Researcher: The target is the ADP-ribose pyrophosphatase YjhB, a NUDIX family protein from Actinomycetes.

Target sequence: MPDADERFARARLAAGALFVRGNRILLVHKTYGNGWDIPGGYVEPGESPAEACRREVNEELGIDLPPQRLLVHDWAPNPGEGDKILYVFHCGELAARETEIVLQADELDMWRWVPVDDLDEYVVARLARRLRNAYATHASSGTRYLERGEAAP

Starting minibinder: SLMKGVKGLDRIITREEAIKRMEDFAKKMEVEEADLKVLIRLFFERFPNTFTLRDLLKNLDHFARDYGR

Modeller: All structures and outcomes here come from comparing computed predictions of the interface, and none is measured.

Researcher: The first step changes the binder's Asp35 to Tyr, Arg65 to Asp, Tyr67 to Asp and Gly68 to Leu. What happens?

Modeller: The variant ranks lower than the start. Binder Asp35, in helix 2, normally hydrogen-bonds to the backbone of target Ala125, while Arg65 lies against target Glu81 and Tyr67 against target Val124 and Arg126. An acid near Glu81 could be repelled, but the variant cannot be placed reliably, so the cause is uncertain.

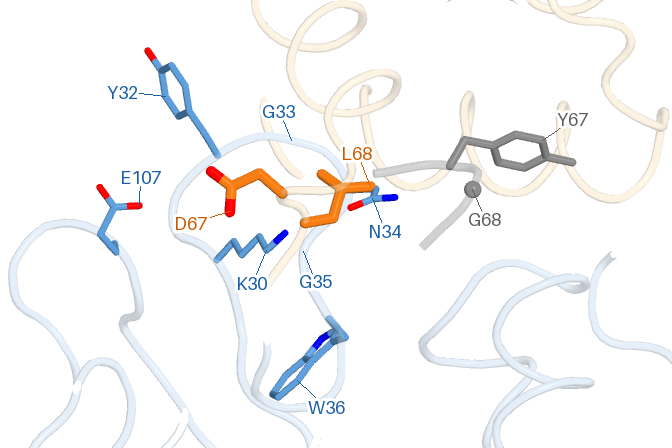
Gly68 to Leu and Tyr67 to Asp, overlaid on the earlier pose, with old side chains gray, new ones orange and target residues, including Lys30, Tyr32 and Asn34, blue. These views use one predicted model apiece and draw its polar contacts as dashes; some don't hold up in repeat predictions, and the text doesn't count them.

Researcher: What about Asp35 to Ser with Arg65 to Tyr?

Modeller: This is predicted to be deleterious. Serine may hold the target's Ala125 backbone less well, and tyrosine removes a positive charge from helix 3 beside target Glu81. No dependable structure emerges to check either idea.

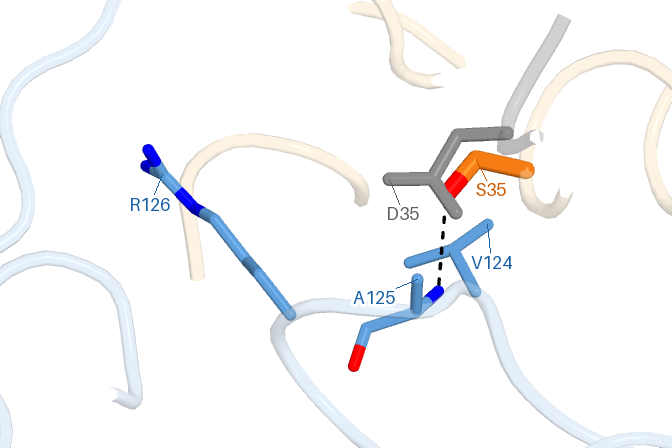
Asp35 to Ser, beside target Val124, Ala125 and Arg126.

Researcher: And Met29 to Val, His62 to Asn, Asp66 to Tyr and Tyr67 to Ser?

Modeller: By the model, that is less likely to bind, so the start remains the working design. Met29 originally touches target Gly80, His62 meets target Tyr32, and Asp66 forms a salt bridge with target Lys30. The new arrangement is unresolved, though losing that charge pair and the Tyr67 ring could both matter.

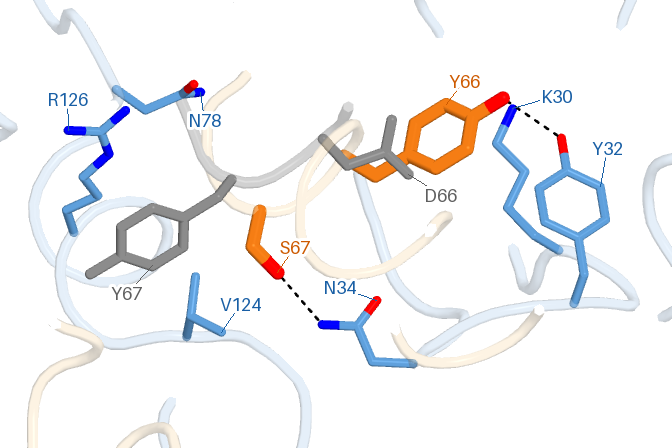
Tyr67 to Ser and Asp66 to Tyr, with target residues including Lys30, Val124 and Arg126.

Researcher: Next are Lys4 to Glu, Leu42 to Glu, Gly68 to Ser and Arg69 to Trp.

Modeller: This ranks far higher and becomes the working design. In helix 2, Leu42 only grazes target Asn34, whereas Glu42 hydrogen-bonds to target His29 and rests against Asn34 and Gly35. In the binder's tail, Ser68 hydrogen-bonds to target Asp37, touches Leu127 and bonds through its backbone to Arg130. Trp69 gives up arginine's salt bridge with target Asp37 but removes a positive charge near Lys30, and its backbone bonds to target Asn78 and Lys84.

The binder also shifts. Its Tyr67 leaves target Val124 and Arg126 for a site around Asp37 and Tyr42, and its Arg41 gains a bond to the target's Glu121 backbone. Position 4 has no lasting contact either way. Better-matched polar groups probably help, but no single mutation can take the credit.

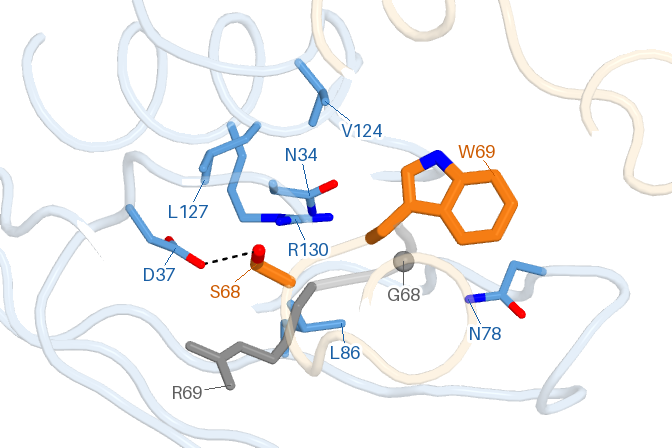
Arg69 to Trp and Gly68 to Ser, with target residues including Asp37, Asn78, Leu127 and Arg130.

Researcher: How do Met22 to Tyr and Met29 to Tyr, both in helix 1, compare?

Modeller: They are predicted to be neutral and are not kept. Position 22 stays out of the interface, while Tyr29 adds target Gly80 to methionine's contact with Pro79. Elsewhere, small gains and losses appear to balance.

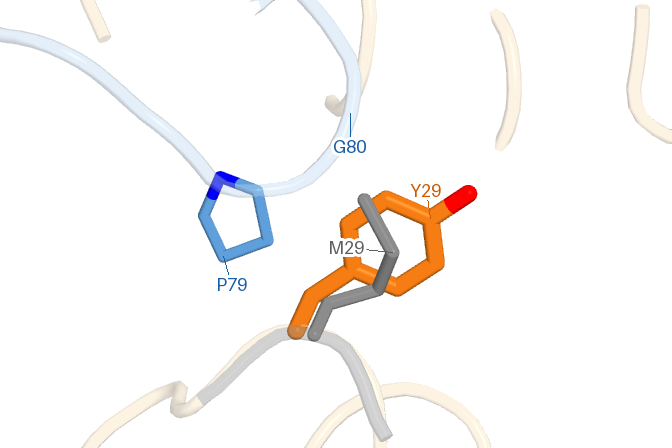
Met29 to Tyr, beside target Pro79 and Gly80.

Researcher: What of Asp35 to Leu, Arg41 to Tyr, Ala64 to Glu and Ser68 to Thr?

Modeller: The result is expected to be a much weaker binder, and its placement is uncertain. Leucine cannot make Asp35's side-chain hydrogen bond, and tyrosine is unlikely to reproduce Arg41's bonds to the target backbone at Glu121 and Tyr122. Glu64 may also repel target Glu81, and threonine may crowd the serine's site.

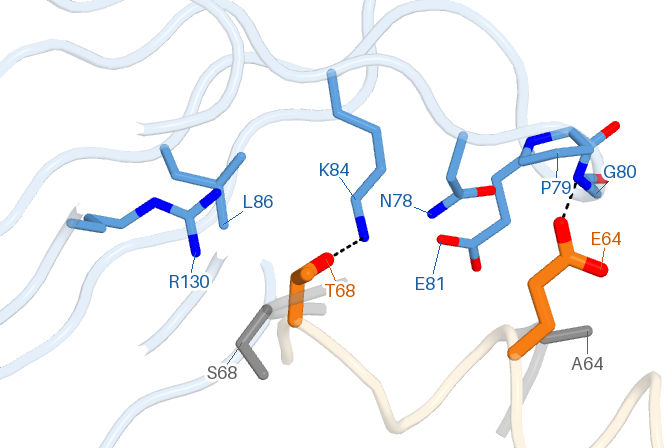
Ser68 to Thr and Ala64 to Glu, with target residues including Asn78, Glu81 and Arg130.

Researcher: Suppose Asp35 to Leu comes with Val38 to Tyr instead.

Modeller: That ranks far lower. Leu35 still touches target Val124 but loses the Ala125 backbone bond. Tyr38 also keeps Val124 and adds a bond to the target's Asn34 backbone. However, the binder loses Glu32's salt bridge to target Arg129, Arg41's bond to Glu121 and Glu42's bond to His29. The new side chains seem to cost more in polar contacts than they add.

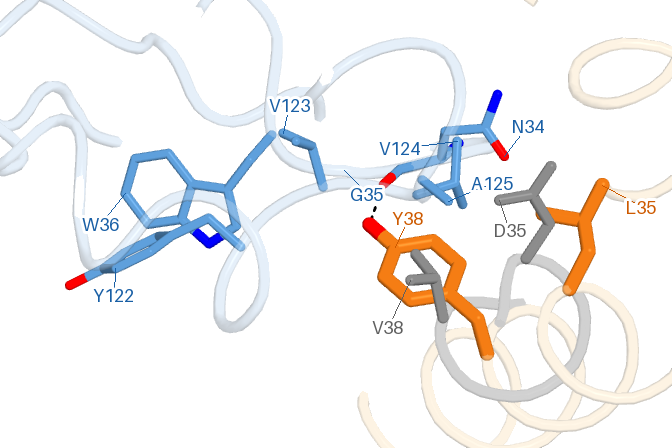
Val38 to Tyr and Asp35 to Leu, with target residues including Asn34, Val124 and Ala125.

Researcher: And Glu32 to Ile with Arg46 to Ala?

Modeller: The pair is predicted to be strongly deleterious. Glu32, in a binder loop, pairs with target Arg129, and Arg46, in helix 2, bonds to the target's Thr31 backbone. Neither nonpolar replacement can do that, which may explain why the model settles on no clear complex.

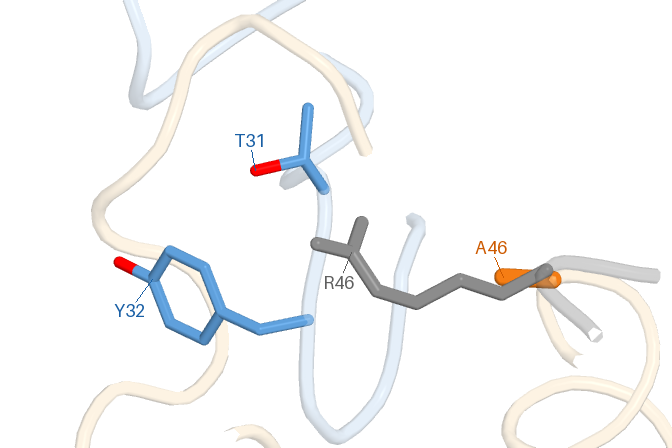
Arg46 to Ala, overlaid on the earlier pose beside target Thr31 and Tyr32.

Researcher: What follows from Glu42 to Val and Asp66 to Gln?

Modeller: A weaker binder is expected. Val42 loses the hydrogen bond to target His29 and only brushes Gly33 and Asn34. Gln66 keeps its backbone bond to target Lys84 and removes a like charge near Asp37, but forfeits the Lys30 salt bridge. Any relief from repulsion apparently fails to cover the combined losses.

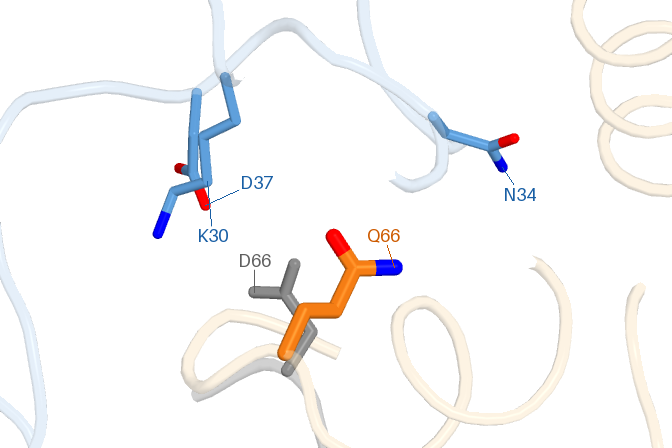
Asp66 to Gln, beside target Lys30, Asn34 and Asp37.

Researcher: How about Tyr67 to Gln and Trp69 to Glu in the tail?

Modeller: By the model, binding is far less likely. Tyr67 normally nestles among target Ala14, Asp37, Gly40, Gly41 and Tyr42 and bonds to the Ile38 backbone, while Trp69 lies against target Asn78. Flexible polar side chains probably replace those broad rings poorly, though the variant's geometry is too uncertain to show it.

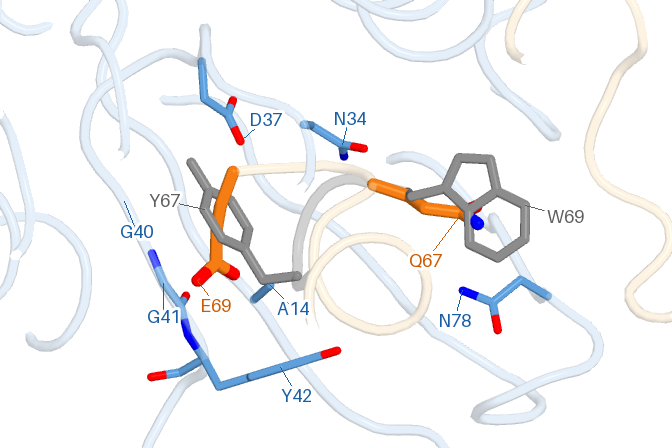
Tyr67 to Gln and Trp69 to Glu, overlaid on the earlier pose near target Asp37, Tyr42 and Asn78.

Researcher: What does Glu32 to Arg do alongside Glu42 to Leu?

Modeller: The design ranks far lower, with no reliable placement. Arg32 would face target Arg129 with a like charge, and returning to Leu42 removes the group that bonds to target His29. Either could contribute.

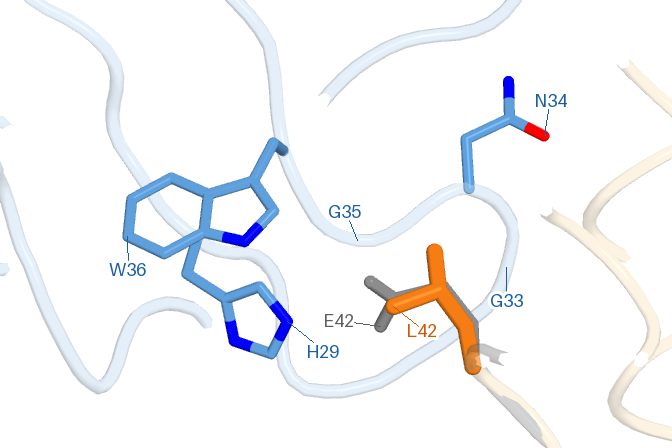
Glu42 to Leu, overlaid on the earlier pose near target His29, Asn34 and Gly35.

Researcher: And Glu32 to Lys with Tyr67 to Leu?

Modeller: A much weaker binder is expected, and its contacts cannot be trusted. Lysine cannot form the salt bridge to target Arg129, and leucine lacks tyrosine's ring and hydroxyl. Ile, Arg and Lys at position 32 all accompany large drops, suggesting that the acid matters, although each comes with another mutation.

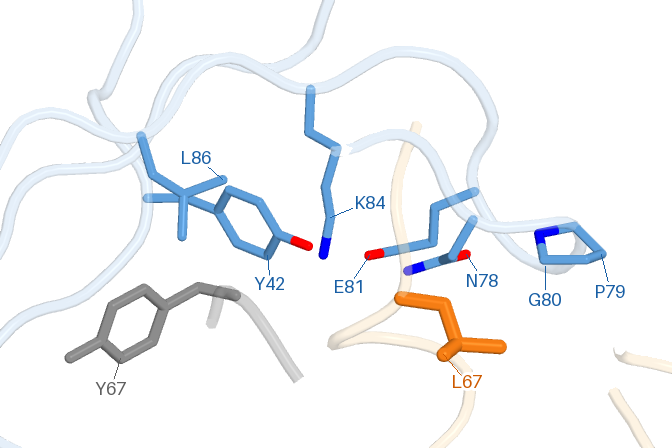
Tyr67 to Leu, overlaid on the earlier pose near target Tyr42, Asn78 and Lys84.

Researcher: The next step combines Val38 to Ser, Arg46 to Glu, Arg65 to Ser and Asp66 to Tyr.

Modeller: It is predicted to be strongly deleterious, leaving the working design unchanged. Without a credible pose, the reasons are inferences. Ser38 offers less nonpolar surface to target Val124, Glu46 cannot donate a hydrogen bond to the target's Thr31 backbone, and positions 65 and 66 lose charges complementary to target Glu81 and Lys30.

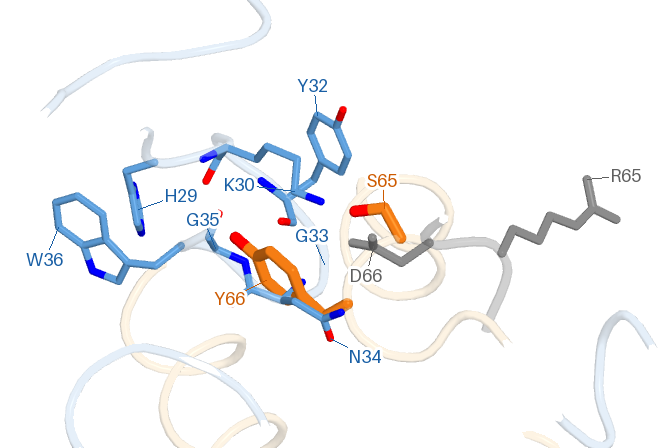
Asp66 to Tyr and Arg65 to Ser, overlaid on the earlier pose near target Lys30, Tyr32 and Asn34.

Researcher: What about Val38 to Ile and His62 to Asn?

Modeller: This ranks higher, and both mutations join the working design. Ile38 keeps target Val124 and also reaches Val123, while Asn62 retains little of histidine's contact with target Tyr32. Binder Asp66 gains a bond to the target's Asn34 backbone and Trp69 meets target Pro79, though binder Asn59 loses its bond to Gly33. One extra carbon plausibly suits the valine patch, but its effect is not isolated.

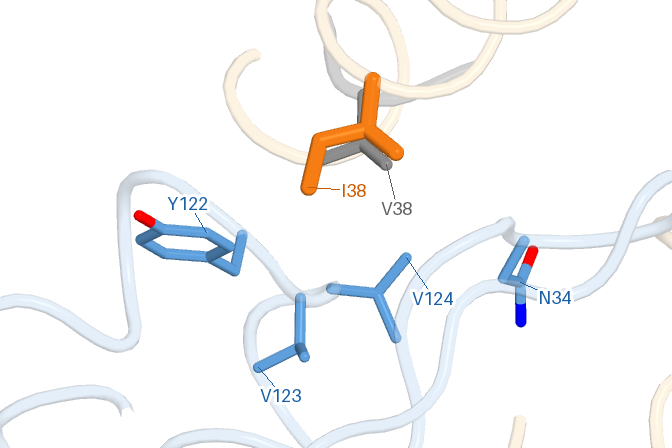
Val38 to Ile, beside target Asn34, Tyr122, Val123 and Val124.

Researcher: And Val31 to Leu with Glu33 to Pro?

Modeller: They are predicted to be beneficial and are carried forward. Neither position contacts the target consistently, before or after, so direct contacts do not explain it. Between them, binder Glu32 now rests against target Ala125, and farther away Trp69 meets target Arg126. Proline at the start of helix 2 might steady the local backbone.

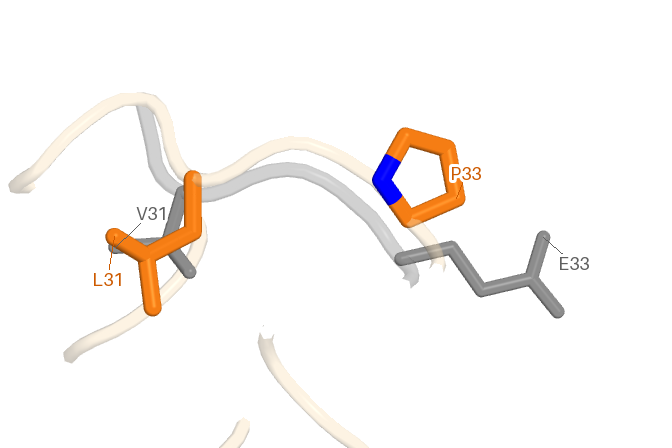
Val31 to Leu and Glu33 to Pro, with no target residue near enough to be drawn.

Researcher: What happens with Glu30 to Leu and Arg41 to Ala?

Modeller: The variant is less likely to bind, by the model, and is set aside. Glu30, in a loop, only skims target Pro79, whereas Arg41 bonds to the target backbone at Glu121 and Tyr122. Neither replacement keeps a stable contact, so losing arginine is the likelier cause.

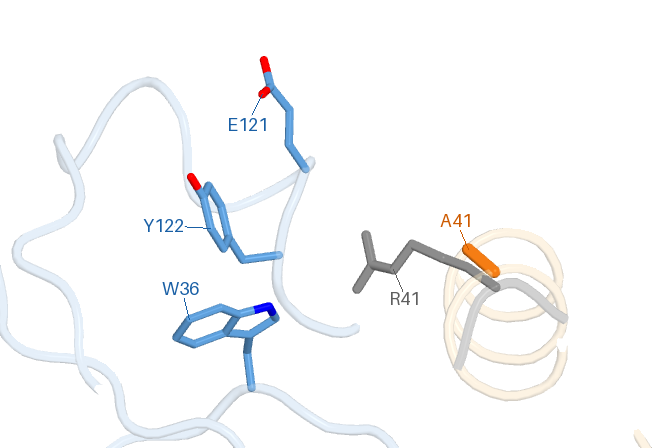
Arg41 to Ala, beside target Trp36, Glu121 and Tyr122.

Researcher: Which design is best overall?

Modeller: The one carrying Lys4 to Glu, Val31 to Leu, Glu33 to Pro, Val38 to Ile, Leu42 to Glu, His62 to Asn, Gly68 to Ser and Arg69 to Trp. It ranks far higher than the start, and its interface is predicted with confidence.

Final sequence: SLMEGVKGLDRIITREEAIKRMEDFAKKMELEPADLKILIREFFERFPNTFTLRDLLKNLDNFARDYSW

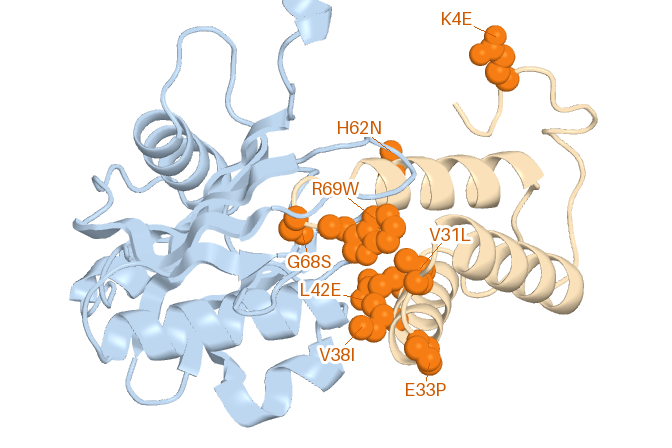
The whole final complex, with the target pale blue, the binder pale orange and side chains that differ from the start as orange spheres.

Researcher: So what does this target want from a binder?

Modeller: The predictions favor a small nonpolar contact surrounded by well-matched polar groups. Binder Ile38 and Phe63 cover target Val124. Acids suit binder positions 32, 35, 42 and 66, facing target Arg129, the Ala125 backbone, His29 and Lys30 respectively. Arginines at 41 and 46 reach the target backbone around Glu121 and Thr31. In the tail, the favored pattern is tyrosine at 67 against target Gly40 to Tyr42, a small hydroxyl at 68 for target Asp37, and tryptophan at 69 against target Asn78 and Arg126.

They disfavor removing or reversing those charges, stripping the tail of its rings, and replacing the medium aliphatic residue at 38 with tyrosine or serine. Because every step combines mutations, these individual preferences remain inferences.